# Side-chain swaps in a nanobody against UPF0178 protein HMPREF9453_00014

The target is UPF0178 protein HMPREF9453_00014, from Bacillota.

Target sequence: MKVLIDGDGCPVIAETERAAALYGLEVLIFCDTSHLISSRTSRVILVDQGRDAADWAIISAAKKGDLVITQDYGLASLVLSRKAYGFHQNGWQYRDENIESLLMERYEAGKARRSARNHLKGPPKRDKRQNELFFQRLCAFLEKVKDK

Starting nanobody, numbered sequentially along the chain: QVQLVESGGGLVQAGGSLRLSCAASGRISRISETGWFRQAPGKEREIVGAIDSVLDITYYADSVRGRVTISRDYAQNTVYLQMNSLKPEDTAVYYCAAANVVIVSRRNAAELYDYWGQGTQVTVSS

The two are predicted to dock like this:
Amino acid sequence: MKVLIDGDGCPVIAETERAAALYGLEVLIFCDTSHLISSRTSRVILVDQGRDAADWAIISAAKKGDLVITQDYGLASLVLSRKAYGFHQNGWQYRDENIESLLMERYEAGKARRSARNHLKGPPKRDKRQNELFFQRLCAFLEKVKDK
Amino acid sequence: QVQLVESGGGLVQAGGSLRLSCAASGRISRISETGWFRQAPGKEREIVGAIDSVLDITYYADSVRGRVTISRDYAQNTVYLQMNSLKPEDTAVYYCAAANVVIVSRRNAAELYDYWGQGTQVTVSS
């Protein structure tokens, strides 16, 4: 199992690296040239700016049983189609059972924003307790997968 | 802390071939990408091609596609640029460069590379 991080806007790179280290897993970080990420322990893959370049690179590197950390529901759908695991930065797993609802939720939110001109709130501001919760949940997931 | 040394340059007639070598030494365990660049007089440095050690991707610039091959010898920590069907337009100083990151971008800019060799002259006579 490799751990692939979609680095665009990912607030939990360090927590992912900590969890991966506990389980001896290799980490690849995907970022674009405008937001270069440095890591002491992980290999960094630079992609062109834009969602399509990141999606292509991550999907080309992902194999069955790999783990992808991403907030992008479209990429998560592709990850699941590759028989890889997907994990959201808020500490929950993408599943075949939930992915269609998540994609519909994104579509309806986008449609509502275009119609409502600014009535929808953005996501809550992230605090560092959320990052520690993510770490704990990711470790619980990795332990469960290892046991099976 | 990485040193790169190019060799294999020289004078060759149009239509000929050369193989350039880039020997790496020092703290090379973190090198993820090796690129070949060239700079003709009065022009900006341009990428010729690149190879990575993580995704097994090779890239070649359009101007040299089909005429060059990049290969690696892991035992000697050496990357090669085989150039065939050389043209006078290929006359330049050729540089080896290495990065601590894999570069998937089709616009591999020189500033993304951390280490550089001194260069080797290639001259193609007509």

All structures and outcomes here are computed, and none comes from measurement.

## 1. S105L

In the nanobody's CDR3, Ser105 makes a backbone hydrogen bond with target Leu46 and another hydrogen bond to target Asp48. The S105L mutant shows reduced predicted binding compared with the starting design, which remains the reference, meaning the best design so far.

The mutant has no reliable pose from which to read contacts. Leucine gives up the hydroxyl and may be too long to pack well in exchange.

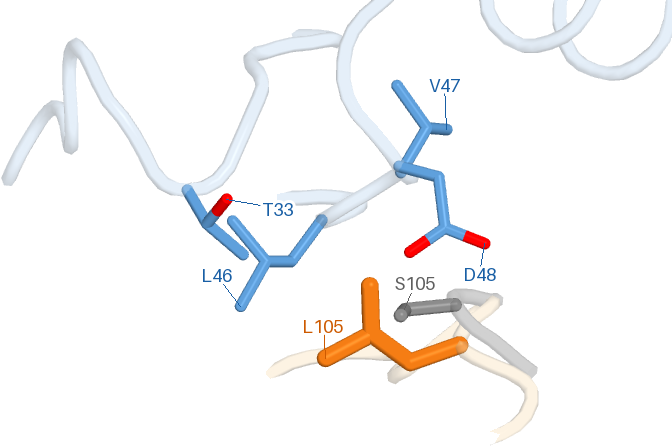
S105L is shown with the old side chain in gray, the new one in orange, and target Thr33, Leu46, Val47 and Asp48 in blue. Only one of the repeated predictions is pictured each time, with dashes for its possible hydrogen bonds; the description keeps to bonds found in a majority of the models.

## 2. R30Y+R106D

Arg30 in CDR1 hydrogen-bonds to the backbone of target Ser39 and Arg40, while Arg106 in CDR3 only grazes target Asp48. The double mutant is predicted to bind less tightly than the reference and is dropped.

Its placement is uncertain. Tyrosine may fail to replace arginine's hydrogen bonds, or the new aspartate may repel Asp48, but the effects cannot be separated.

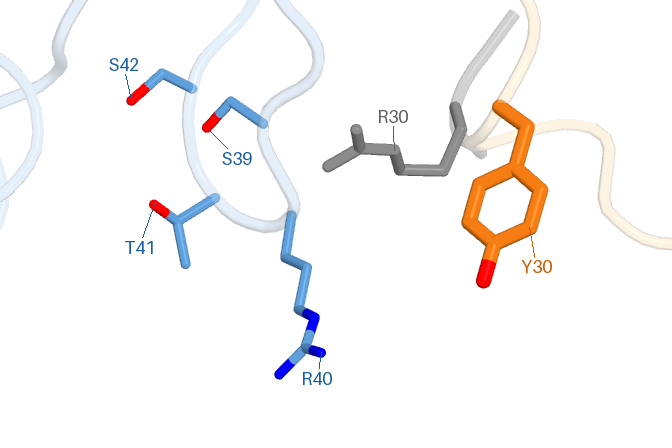
R30Y is laid onto the earlier pose, beside target Ser39, Arg40, Thr41 and Ser42.

## 3. S105V

Nanobody Ser105, with its hydrogen bonds to target Leu46 and Asp48, now becomes valine. In the prediction, S105V seems to favor complex formation, and the mutant becomes the reference.

Val105 trades those bonds for packing against target Thr33, Leu46, Val47 and Asp48. Elsewhere, nanobody Arg30 gains a hydrogen bond to the backbone of target Ser42, and nanobody Val104 loses contact with target Trp56. Compact, beta-branched valine suits an extended backbone and probably fits where the longer leucine does not.

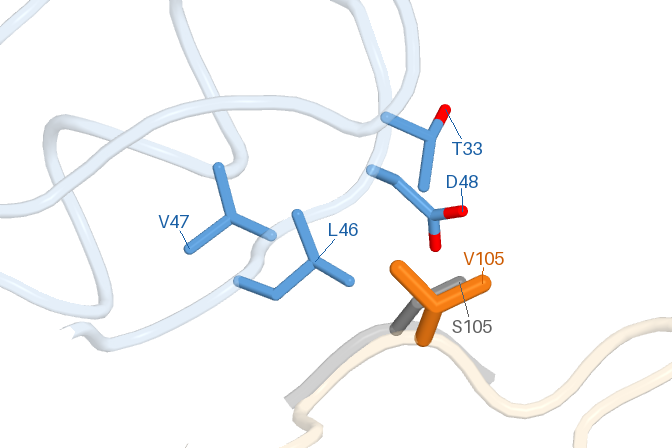
S105V is shown with target Thr33, Leu46, Val47 and Asp48.

## 4. V54D

Val54 in CDR2 rests against target Leu28 and Arg43. The V54D mutant shows greatly reduced predicted binding, so valine stays.

No dependable pose emerges. Aspartate might seem a natural partner for Arg43, but it probably spoils the nonpolar fit against Leu28, and stripping water from a charge is costly.

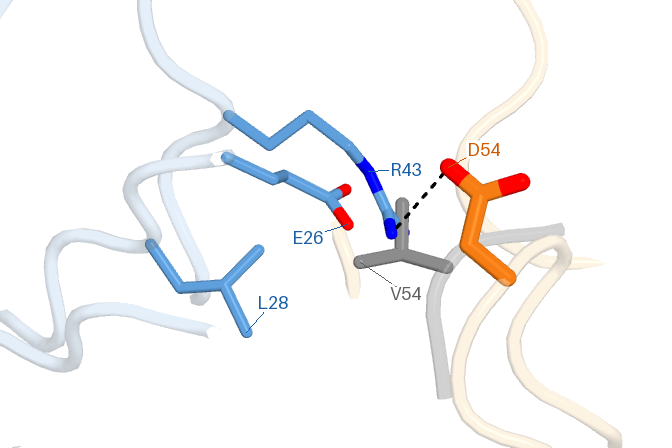
V54D is shown with target Glu26, Leu28 and Arg43.

## 5. I31Y

Ile31 in CDR1 makes only glancing contact with target Arg43. With tyrosine here, the complex is predicted to be far weaker than the reference, and the swap is discarded.

The mutant cannot be placed reliably, and so slight a contact does not explain the loss. Isoleucine may help shape the loop for its neighbors.

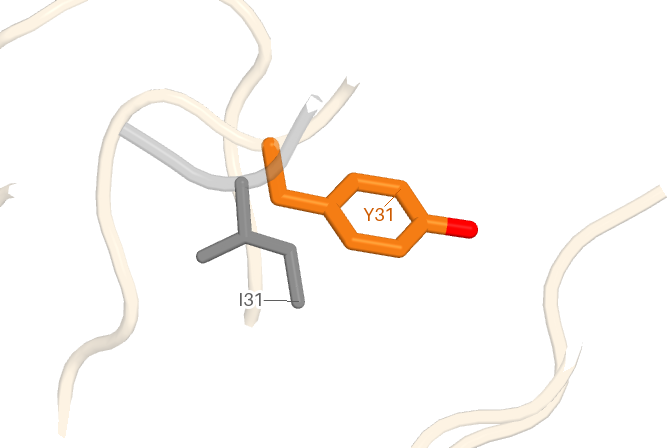
I31Y is shown with no target residue close enough to draw.

## 6. L55Y

Leu55 in CDR2 lies against target Ile45. Relative to the reference, L55Y seems to strongly disfavor the modelled complex, and it is not kept.

Tyrosine's contacts are unresolved. Its rigid ring and polar tip may be a poor match for a spot that suits leucine's shape.

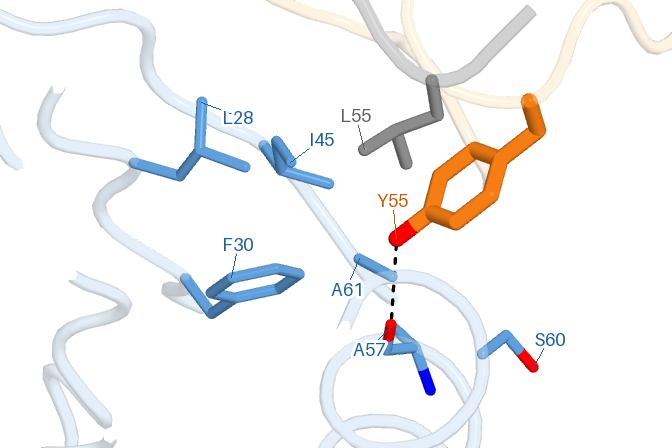
L55Y is shown with target Leu28, Phe30, Ile45, Ala57, Ser60 and Ala61.

## 7. R30K+L55Y

Nanobody Arg30 now hydrogen-bonds to the backbone of target Ser39 and Ser42, and makes a backbone hydrogen bond with target Arg43, whose like charge is close. Its swap to lysine is paired with tyrosine in place of nanobody Leu55, which touches target Ile45. The mutant shows much weaker predicted binding, and the reference stands.

There is no trustworthy pose. Since L55Y alone is very costly, we learn only that lysine does not rescue it.

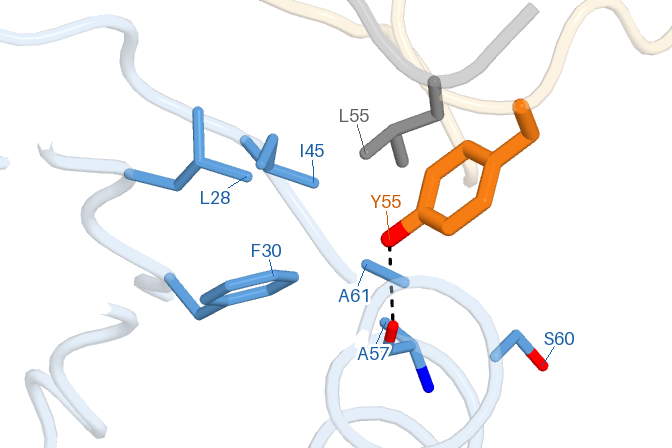
The L55Y swap of this pair is shown with target Leu28, Phe30, Ile45, Ala57, Ser60 and Ala61.

## 8. V54F

Phenylalanine replaces nanobody Val54, which contacts target Leu28 and Arg43. The mutant is expected to bind far less tightly than the reference and is set aside.

It finds no convincing position on the target. With both aspartate and phenylalanine faring badly, the site probably needs a side chain that is small as well as nonpolar.

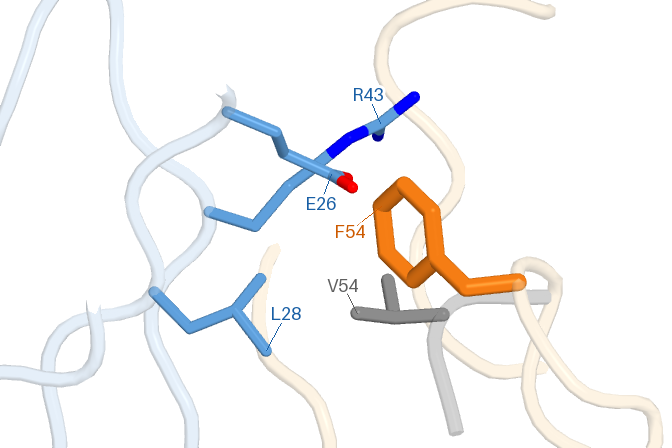
V54F is laid onto the earlier pose, beside target Glu26, Leu28 and Arg43.

## 9. L55R

Arginine takes the place of nanobody Leu55, next to target Ile45. In the prediction, L55R seems to work strongly against complex formation, so leucine stays.

The binding geometry is uncertain. Like tyrosine, arginine brings extra bulk and polarity to a contact that appears to favor an aliphatic partner.

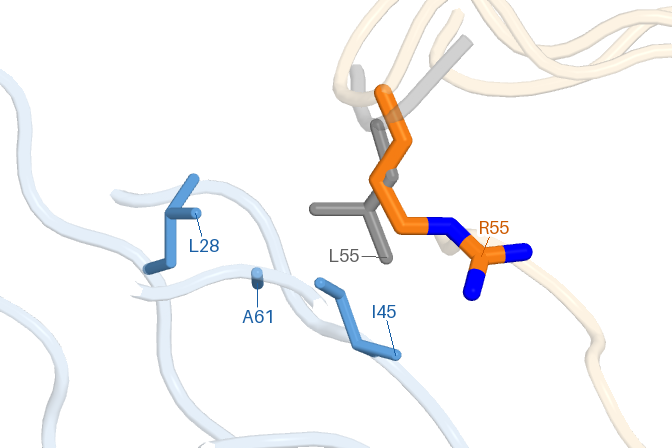
L55R is shown with target Leu28, Ile45 and Ala61.

## 10. V102A

Val102 in CDR3 pairs its backbone with target Val44 and Leu46, while its side chain meets target Ile45. The V102A mutant shows sharply reduced predicted binding and is dropped.

No pose is well supported. Alanine can make the same backbone bonds in principle, so the loss likely reflects reduced packing or its weaker preference for a strand conformation.

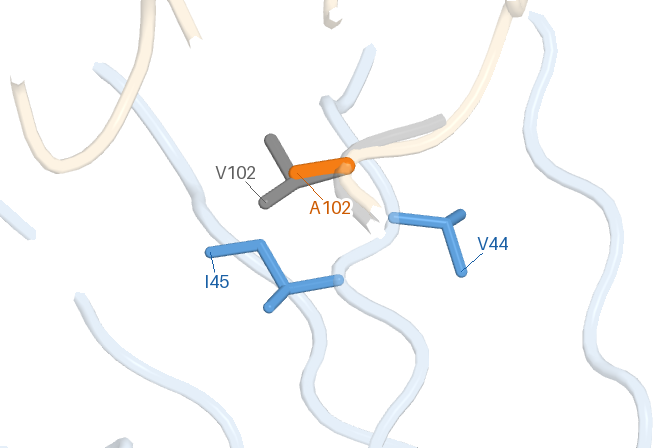
V102A is shown with target Val44 and Ile45.

## 11. L55G

This swap removes the side chain with which nanobody Leu55 touches target Ile45. The modelled complex holds together far less tightly than the reference, which is retained.

The pose is again unsettled. Glycine offers no side-chain packing and may loosen the loop. Alongside tyrosine and arginine, it suggests that both the size and the nonpolar character of leucine matter.

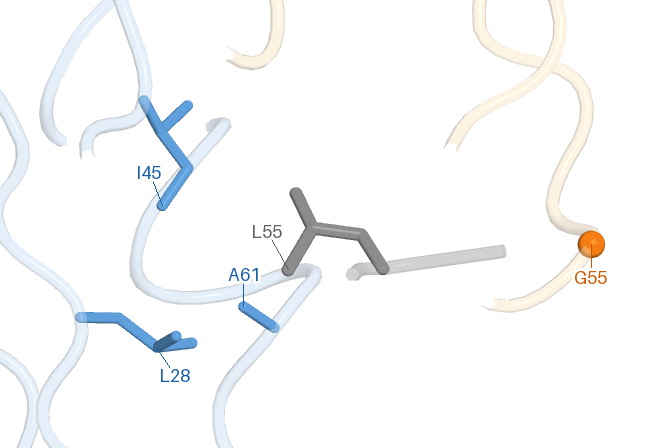
L55G is laid onto the earlier pose, beside target Leu28, Ile45 and Ala61.

## 12. I103P

Ile103 in CDR3 only brushes target Leu46. Relative to the reference, I103P seems to strongly disfavor the computed complex and is rejected.

No reliable structure shows why. However, nanobody Val102 and Val104 on either side both pair with the target's backbone, and proline's ring may distort that stretch.

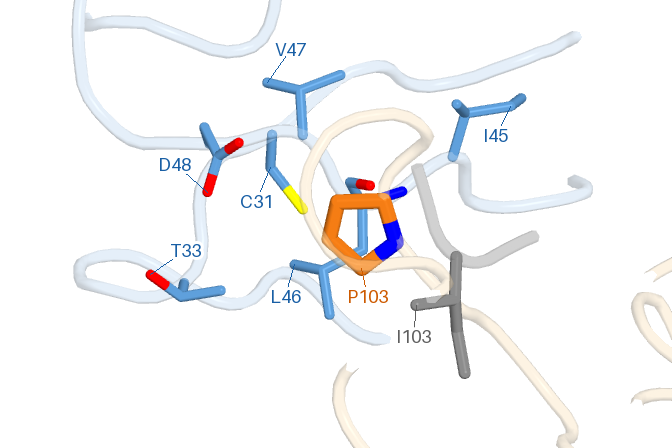
I103P is laid onto the earlier pose, beside target Cys31, Thr33, Ile45, Leu46, Val47 and Asp48.

## 13. V104L

Val104 in CDR3 shares a backbone hydrogen bond with target Leu46 and leans on target Val47. The V104L mutant shows greatly improved predicted binding and becomes the reference, with S105V carried along.

Leu104 keeps the backbone bond and now packs against target Ile45. Its longer reach probably fills out the nonpolar cluster that nanobody Leu55 and Val102 form around that residue.

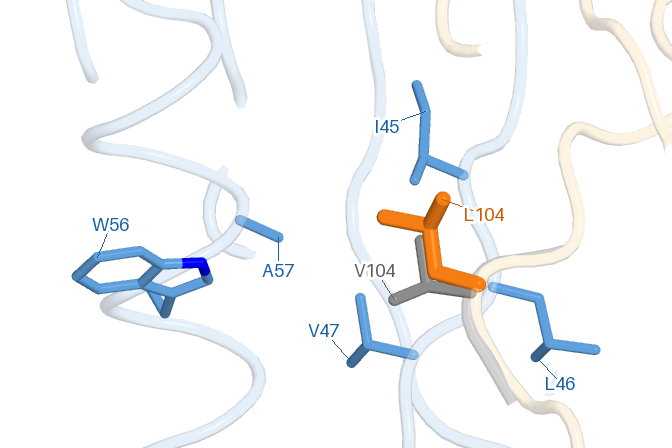
V104L is shown with target Ile45, Leu46, Val47, Trp56 and Ala57.

## 14. V102F+I103V

Nanobody Val102 bonds to the backbone of target Val44 and Leu46 and touches Ile45, while nanobody Ile103 scarcely reaches Leu46. The double mutant is predicted to bind far less tightly than the reference, and neither swap is kept.

Its contacts cannot be assigned. Phenylalanine may crowd the paired backbones, which would fit with V102A in suggesting a valine-sized space, but I103V could also contribute.

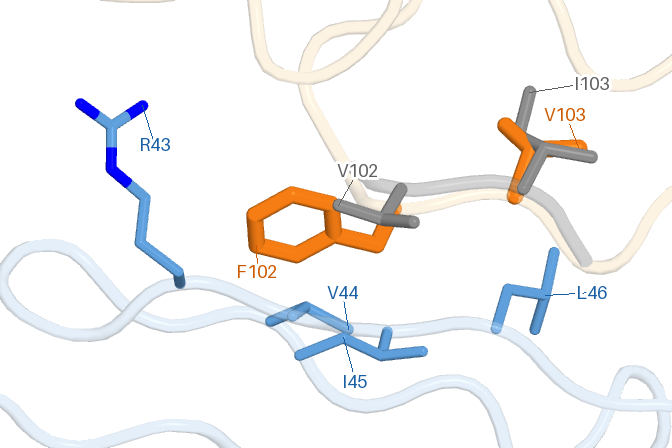
V102F+I103V is laid onto the earlier pose, beside target Arg43, Val44, Ile45 and Leu46.

## 15. L112Y

Leu112 in CDR3 sits against target Leu46. In the prediction, L112Y seems to promote complex formation, and it joins the reference.

Tyr112 keeps that contact and also reaches target Thr33, against which nanobody Val105 renews its packing. The broad ring likely covers this patch more fully than leucine does.

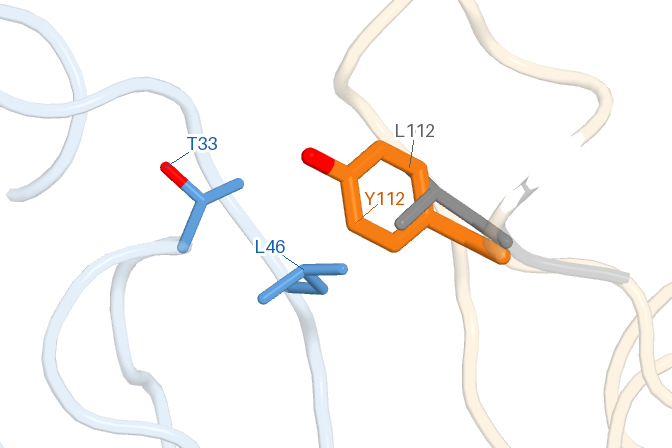
L112Y is shown with target Thr33 and Leu46.

## 16. V105R+Y112T

Nanobody Val105 contacts target Thr33, Leu46, Val47 and Asp48, and nanobody Tyr112 shares Thr33 and Leu46. The double mutant shows greatly reduced predicted binding, leaving the reference unchanged.

Arg105 only skims valine's former partners, with no salt bridge to Asp48 evident. Thr112 retains Leu46 but loses Thr33. Thinner packing is the likely cause, though neither swap is tested alone.

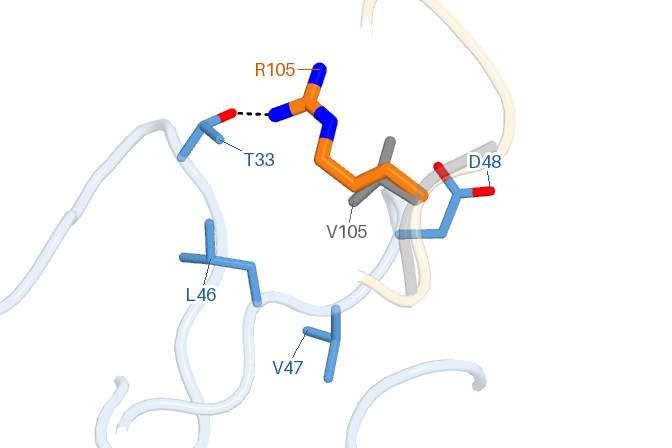
V105R is shown with target Thr33, Leu46, Val47 and Asp48.

## 17. S29D+E111R

Ser29 in CDR1 has a backbone hydrogen bond to target Arg43, and Glu111 in CDR3 has no lasting target contact. The double mutant is predicted to bind more tightly than the reference and replaces it.

Asp29 keeps the same bond and Arg111 makes no steady contact either, so the contacts do not explain the gain. Aspartate might offset the positive charges of nanobody Arg30 and target Arg43, but either swap could be responsible.

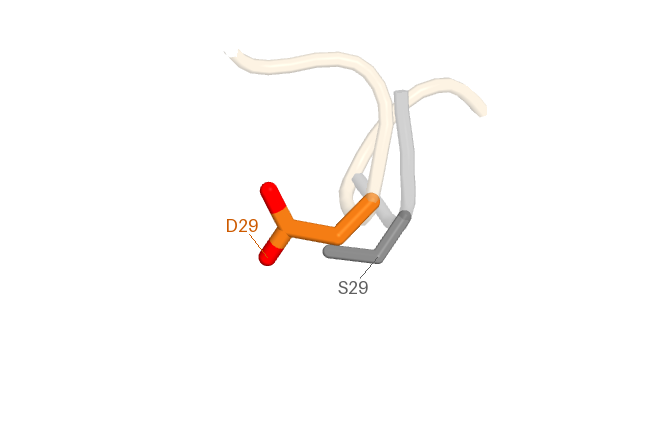
S29D is shown with no target residue close enough to draw.

## What this target wants from a binder

The best design carries S29D+V104L+S105V+E111R+L112Y. It is predicted to bind far better than the starting nanobody, and its interface is modelled with confidence.

Final sequence: QVQLVESGGGLVQAGGSLRLSCAASGRIDRISETGWFRQAPGKEREIVGAIDSVLDITYYADSVRGRVTISRDYAQNTVYLQMNSLKPEDTAVYYCAAANVVILVRRNAARYYDYWGQGTQVTVSS

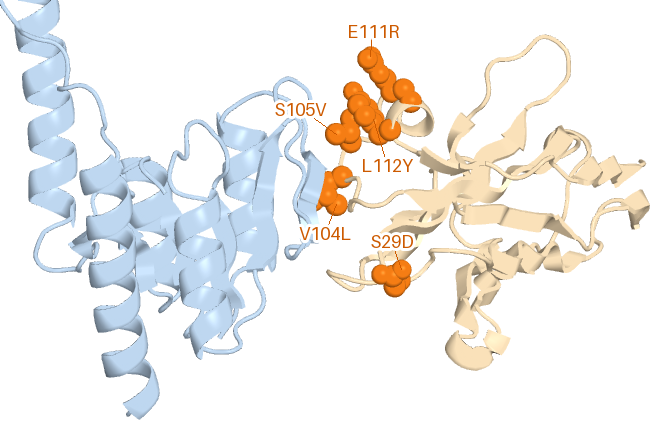
The final complex is shown with the target in pale blue, the nanobody in pale orange, and the side chains that differ from the start as orange spheres.

The predictions favor a CDR3 that pairs its backbone with the target strand at Val44 and Leu46 and covers the nearby surface with closely fitting side chains. On the nanobody, that means valine at 102 and leucine at 104 against target Ile45, with compact valine at 105 and tyrosine at 112 over target Thr33 and Leu46. Nanobody Val101, never varied, adds packing against target Val44.

In CDR2, the predictions favor keeping aliphatic Val54 against target Leu28 and Arg43, and Leu55 against target Ile45. CDR1 supplies the polar contacts: Asp29, Arg30 and Ser32 hydrogen-bond to target Arg43, and Arg30 also reaches the backbone of target Ser39 and Ser42. S29D and E111R are supported only as a pair.

The predictions argue against charged or aromatic residues at nanobody positions 54 and 55, smaller side chains at 55 and 102, and leucine at 105. They also disfavor tyrosine at 31 and proline at 103, so a residue with little target contact is not necessarily free to change.